User: Which surface does this nanobody cover on its target, maestro heat-like repeat-containing protein family member 7 from Galliformes?

Target: MDAVLWYKKGNIKETVHSVLLPLLFHMSDETPSVAQASGEALVACAKFLKWKELKQRAREEYIAAIRRCLLHQDKRTVEGYLWQSLPYLKDSQTSIRCEAVTFISEPNPRVPLWALPWQQ

Starting nanobody: QVQLVESGGGLVQAGGSLRLSCTASGYTFPFFLRAWYRQAPGKERELVAAIIDDDDILYADSVKGRFTISRDNTKNTVSLQMDSLKPEDTAVYYCNAVSVEDPEKSVTVFWGQGTQVTVSS

Co-folded model of the target and the binder:
Amino acid sequence: MDAVLWYKKGNIKETVHSVLLPLLFHMSDETPSVAQASGEALVACAKFLKWKELKQRAREEYIAAIRRCLLHQDKRTVEGYLWQSLPYLKDSQTSIRCEAVTFISEPNPRVPLWALPWQQ
Amino acid sequence: QVQLVESGGGLVQAGGSLRLSCTASGYTFPFFLRAWYRQAPGKERELVAAIIDDDDILYADSVKGRFTISRDNTKNTVSLQMDSLKPEDTAVYYCNAVSVEDPEKSVTVFWGQGTQVTVSS
């Protein structure tokens, strides 16, 4: 199947959504220039998507808040992120592996947060 | 229904040891990921240690060399041996498990209720 045949004008937004997670993980890249570029790209993606909260958290470089923004999306979108994160559990960089574990283990925001044992 | 039950928490003096255990019921296959998290009062929950698949192990920098994570798939149990404990290790410790099911690209996350570890100075 030719991936180009599935590309449409309406899918540009979907393509930008698909790179949010890789960019988040590479903000923890051991190479400082890659980490910085990933954060800048994430800001640009958030700007394109008109996603104000994500843009603000990306400018602040607040990784935990960015993770929460992505996890606060609808169930199908979050399931897509979780699948996308699985290869990063085997990334050569320990920092990226740790971020992937943290992302996968974070509570799904569609579960009431007051029902989770770590919520006070 | 899958349930994770932690045990082994308690009060210990600095320099001491504890062993946490977490047994899963209602699930008979090995989980893709087993992990321990902790949350101290007023702080965000943080990853302590994880076993990914069968053999890939991660530790937070703050516990490397002091904590050892292990699993026993025949008892569906993950354990955390915590040695040389410090007051900074005081927290509620949570067991975590992740299953991956291919037919619908399902990634399912399970949490235990937590066990208190208190390290006195």

Reply: It covers a mostly helical patch, including the target's Trp83, Leu86, Leu89, Val101, Ile104 and Ser105, with charged Lys90 and Arg97 alongside. All structures and binding outcomes here come from prediction, not measurement. Nanobody numbering is sequential, and each variant is compared with the reference, the best design so far.

User: I only have budget for variants that improve binding. Does P103Y with K105R and S106R qualify?

Reply: It qualifies; predicted binding goes up, making this the reference. In the binder's CDR3, Arg105 lies against the target's Trp83 as lysine does, Arg106 newly grazes it, and position 103 stays unengaged. Arginine's flat, charged tip may suit that ring, but no substitution is isolated.

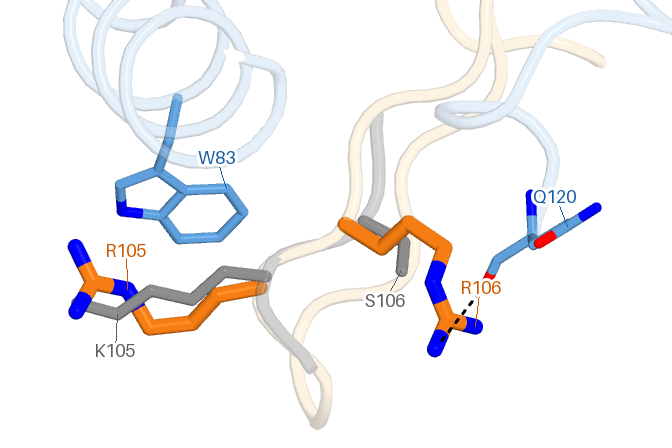
K105R and S106R near the target's Trp83 and Gln120, with old side chains gray, new ones orange and target residues blue. Only one of the repeated predictions is pictured each time, with dashes for its possible hydrogen bonds; some don't hold up in repeat predictions, and the text doesn't count them.

User: Do E101N, D102V and V107I make this binder stickier?

Reply: Yes, stickier in the prediction, and all three carry forward. In CDR3, Ile107 keeps valine's contacts with the target's Leu82, Trp83 and Leu86 and also reaches Ile104. Binder positions 101 and 102 lose their charges but still only brush Trp83. Fuller hydrophobic packing may help, though the credit cannot be divided.

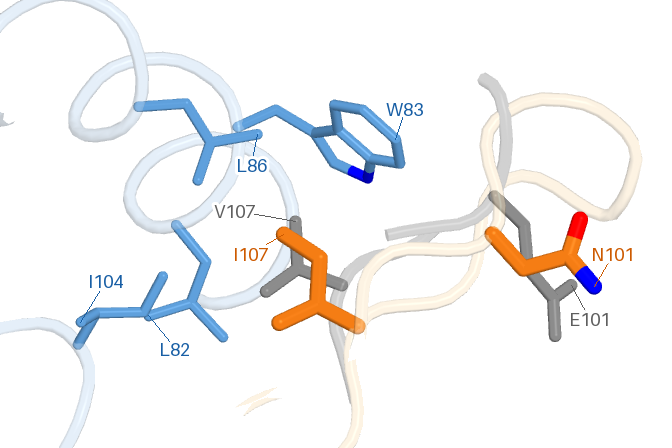
V107I and E101N with the target's Leu82, Trp83, Leu86 and Ile104.

User: I'm curious whether L33D leaves the target bound more firmly.

Reply: No, less firmly, as modelled. Leu33 in CDR1 rests on the target's Val101, which aspartate hardly reaches. A short, charged side chain probably suits this nonpolar spot poorly.

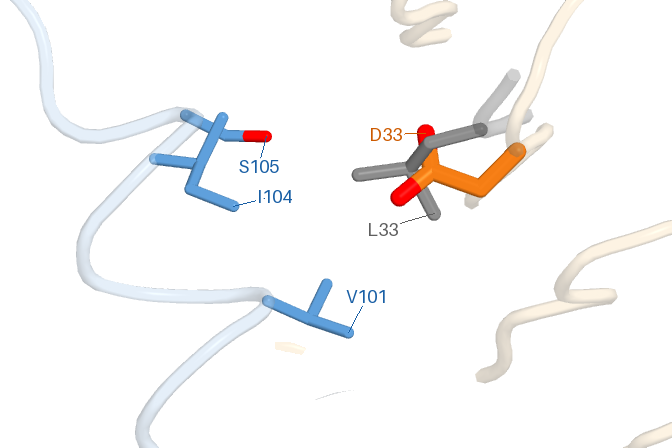
L33D beside the target's Val101, Ile104 and Ser105.

User: How does F32W with L33D and D56Y stack up against the reference?

Reply: Far behind in predicted binding, with no reliable placement on the target. In the reference, binder Phe32 and Leu33 cover the target's Leu89 and Val101, while CDR2's Asp56 pairs with Arg97. L33D is unfavorable alone; the other two may add to the loss.

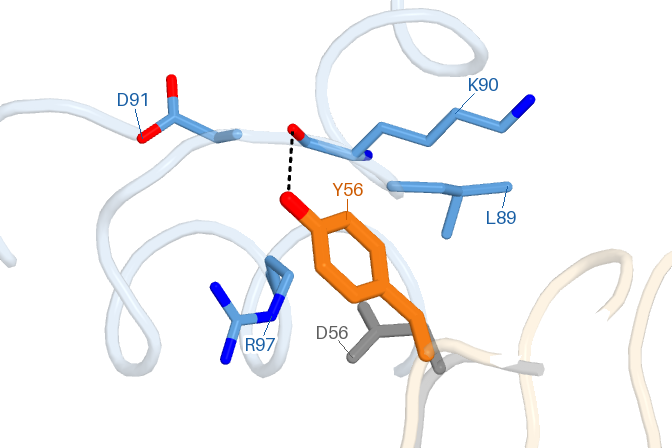
D56Y near the target's Leu89, Lys90, Asp91 and Arg97.

User: Is my colleague right that F32P with R105N and F110Y binds more poorly?

Reply: No, predicted binding is comparable, so the reference stays. Proline gives up binder Phe32's contact with the target's Leu89, while binder Asn105 and Val102 settle against Trp83, perhaps compensating. Binder position 110 makes no lasting contact either way.

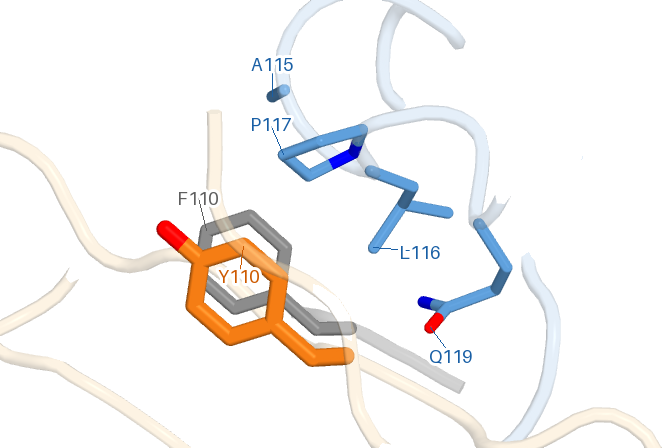
F110Y near the target's Ala115, Leu116, Pro117 and Gln119.

User: Does L33M with N96A and V98I earn a place in my budget?

Reply: It doesn't; predicted binding drops sharply. Binder Met33 and Ile98 still touch the target's Val101 and Ile104, respectively, but alanine cannot make CDR3 Asn96's hydrogen bond to target Ser105. The binder shifts, and its Tyr37 loses a hydrogen bond to Val101's backbone. Lost bonds and altered packing could both contribute.

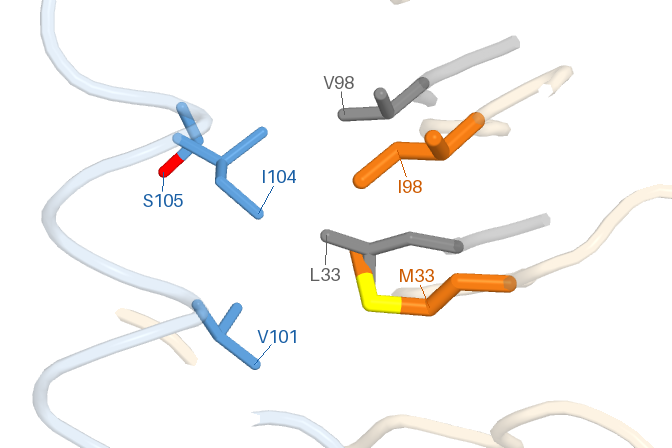
L33M and V98I with the target's Val101, Ile104 and Ser105.

User: Do L58Y, V102S and F110Y make it stickier?

Reply: No, it is predicted to be less sticky. In CDR2, Tyr58 keeps leucine's contact with the target's Cys98 but trades Arg97 for Thr94, and binder Asp56 switches its salt bridge from Arg97 to Lys90. Binder Ser102 loses valine's faint touch on target Trp83, and Tyr110 stays unengaged. The bulky ring at 58 is a possible, unisolated cause.

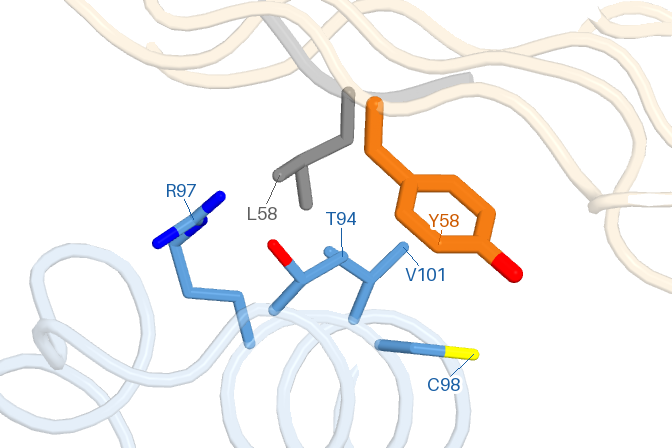
L58Y with the target's Thr94, Arg97, Cys98 and Val101.

User: I wonder whether D56E holds the target more firmly.

Reply: No, about as firmly in the model, so it is not kept. The binder shifts, but the longer glutamate preserves aspartate's packing and salt bridge with the target's Arg97.

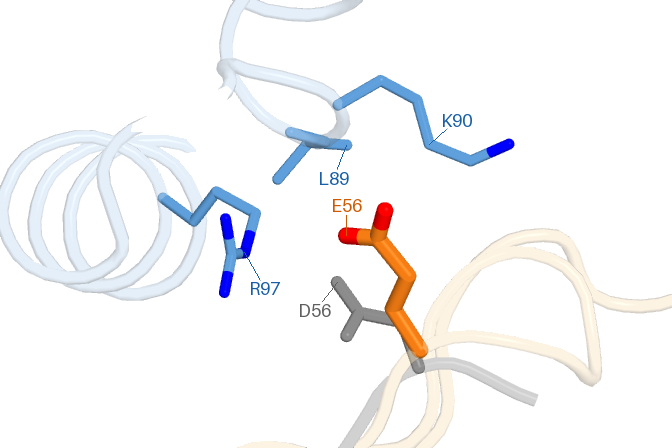
D56E near the target's Leu89, Lys90 and Arg97.

User: How does D55G compare with the reference?

Reply: Roughly level in predicted binding, and the reference stands. This CDR2 position has no stable target contact as aspartate or glycine, so there seems little to lose.

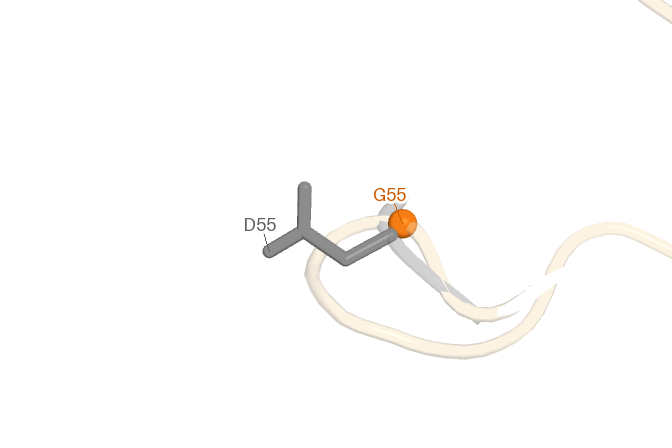
D55G, with no target residue close enough to draw.

User: My colleague thinks V109S binds more poorly. Is that true?

Reply: No, it is predicted to bind far more strongly and becomes the reference. Like valine, CDR3's Ser109 sits against the target's Ser105, but it adds a hydrogen bond to that residue's backbone. The binder repositions: its Phe32, Tyr37 and Gln39 gain contacts with the target's Leu86, Thr102 and Trp118, respectively, while its Asp53 leaves target Lys90. The new bond plausibly anchors a better fit.

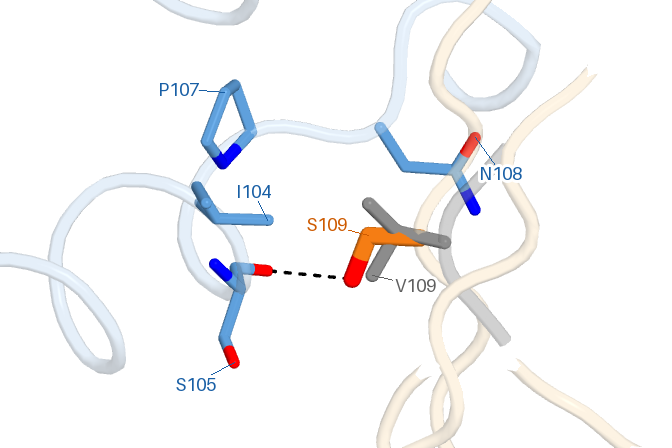
V109S with the target's Ile104, Ser105, Pro107 and Asn108.

User: On this new reference, is D56E worth my budget?

Reply: It isn't; predicted binding is flat. Binder Asp56 now pairs with the target's Lys90, whereas glutamate pairs with Arg97. Either positive partner seems to serve.

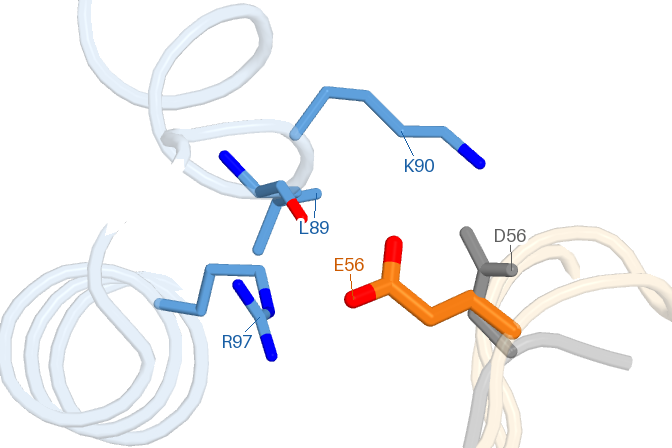
D56E with the target's Leu89, Lys90 and Arg97.

User: Does V98L make the binder stickier?

Reply: No, far less sticky by prediction. Leucine keeps this CDR3 position's contact with the target's Ile104, but the binder shifts and, despite gains elsewhere, loses its Phe32 contact with target Leu86 and framework contacts with target Pro117 and Trp118. The space probably fits valine better than a larger residue, consistent with the V98I combination.

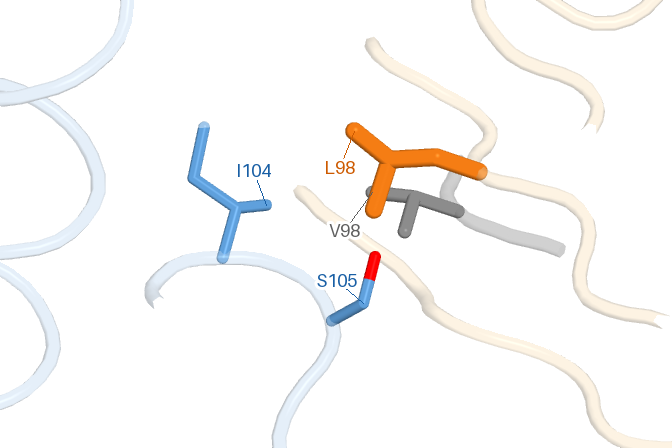
V98L beside the target's Ile104 and Ser105.

User: I'm curious whether N96D gives a firmer hold.

Reply: No, the modelled hold is weaker. Aspartate retains asparagine's hydrogen bond to the target's Ser105, and the lost touch between binder Gln39 and target Trp118 explains little by itself. A charge may be costly in this enclosed setting.

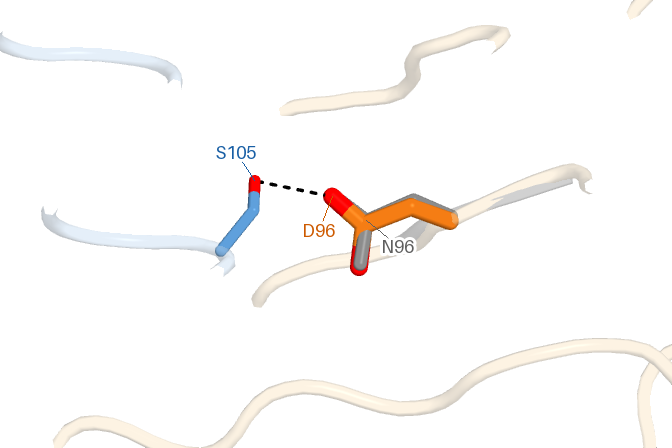
N96D beside the target's Ser105.

User: Where does I52L with L58I and T108R stand against the reference?

Reply: Roughly level in the prediction, so nothing carries forward. In CDR2, Leu52 keeps the target's Leu89 but loses Val101, which binder Ala50 picks up. Ile58 keeps target Arg97 but loses Cys98. Binder position 108 stays unengaged.

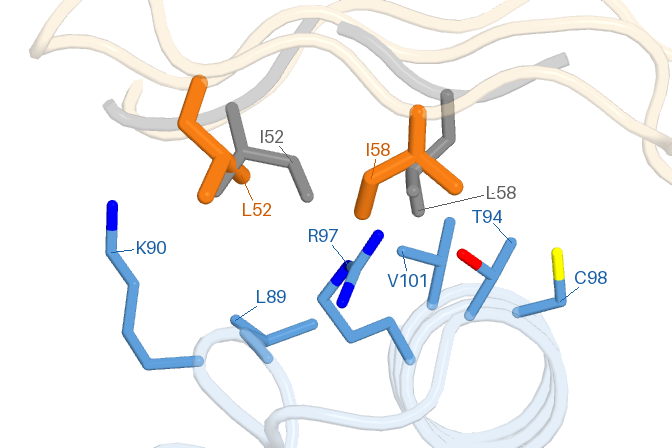
L58I and I52L with the target's Leu89, Lys90, Thr94, Arg97, Cys98 and Val101.

User: Does I52L alone bind more poorly, as my colleague thinks?

Reply: No, computed binding is comparable, leaving the reference unchanged. Leucine again touches the target's Leu89 without Val101, while binder Ala50 and Leu58 take up Val101, apparently compensating.

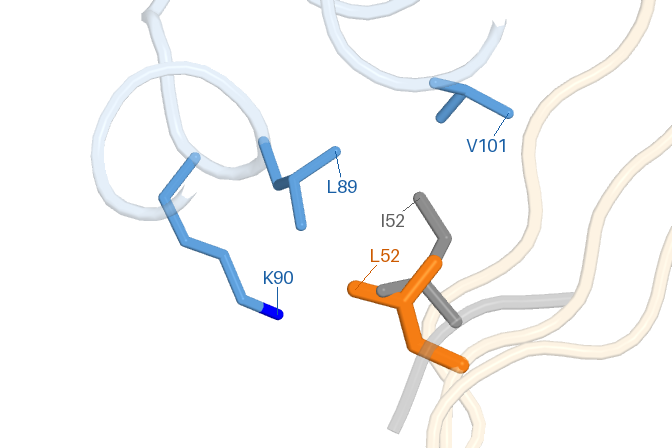
I52L with the target's Leu89, Lys90 and Val101.

User: Does F32L with L33R and L58V qualify for my budget?

Reply: It doesn't; predicted binding falls steeply, and no dependable arrangement emerges. Smaller residues replace binder Phe32, on the target's Leu86 and Leu89, and binder Leu58, on Arg97 and Cys98. Arginine puts a charge where binder Leu33 meets target Val101. That charge is suspect given L33D, but is not isolated here.

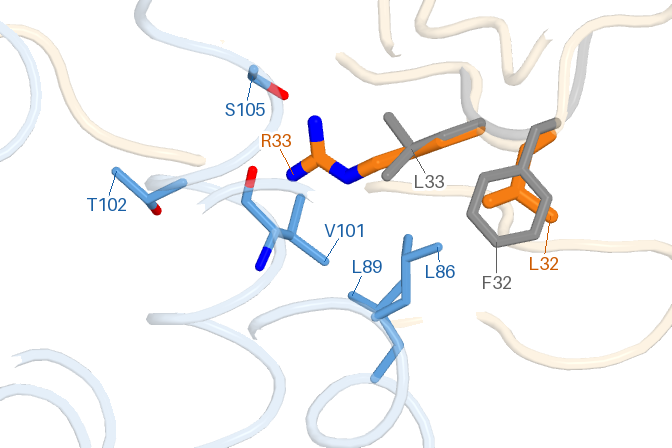
L33R and F32L laid onto the reference's pose, with the target's Leu86, Leu89, Val101, Thr102 and Ser105.

User: Is the binder stickier with S109G?

Reply: No, less sticky in the model. Glycine loses both the packing on the target's Ser105 and the hydrogen bond to its backbone. With valine also behind serine, the hydroxyl seems to matter more than smallness alone.

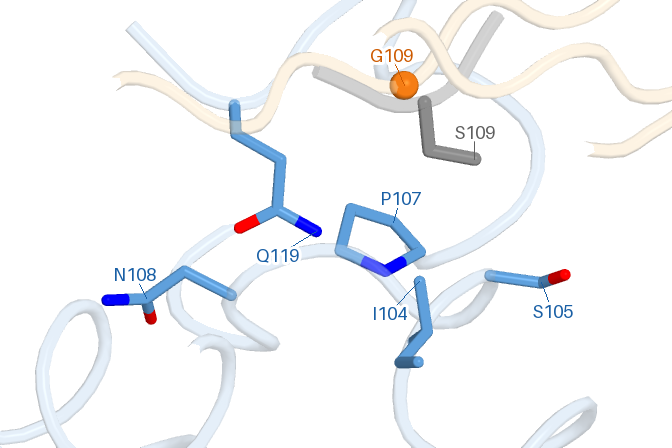
S109G with the target's Ile104, Ser105, Pro107, Asn108 and Gln119.

User: Which design is best overall, and what does this target want?

Reply: The best carries E101N, D102V, P103Y, K105R, S106R, V107I and V109S, all in CDR3. It is predicted to bind far better than the start, with a confidently modelled interface.

Final nanobody: QVQLVESGGGLVQAGGSLRLSCTASGYTFPFFLRAWYRQAPGKERELVAAIIDDDDILYADSVKGRFTISRDNTKNTVSLQMDSLKPEDTAVYYCNAVSVNVYERRITSFWGQGTQVTVSS

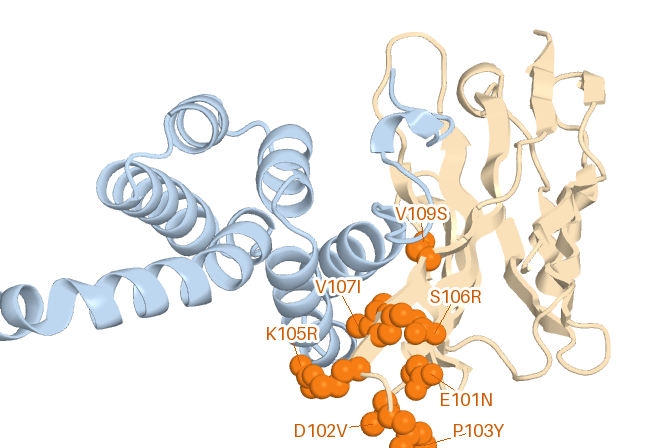
The final complex, with the target pale blue, the binder pale orange and side chains that differ from the start as orange spheres.

The predictions favor neutral hydrogen-bonding partners around the target's Ser105: binder Ser109 and Asn96, alongside the untested framework residues Tyr37 and Trp111. Around these they favor fitted hydrophobic side chains: binder Leu33 on target Val101, Val98 on Ile104, and, with less direct evidence, Ile107 across Leu82, Trp83, Leu86 and Ile104.

CDR2 appears more forgiving, accepting either acid at 56 near the target's Lys90 and Arg97, isoleucine or leucine at 52, and glycine at 55. The predictions argue against charge at binder position 33, aspartate at 96, a side chain larger than valine at 98, and losing the hydroxyl at 109.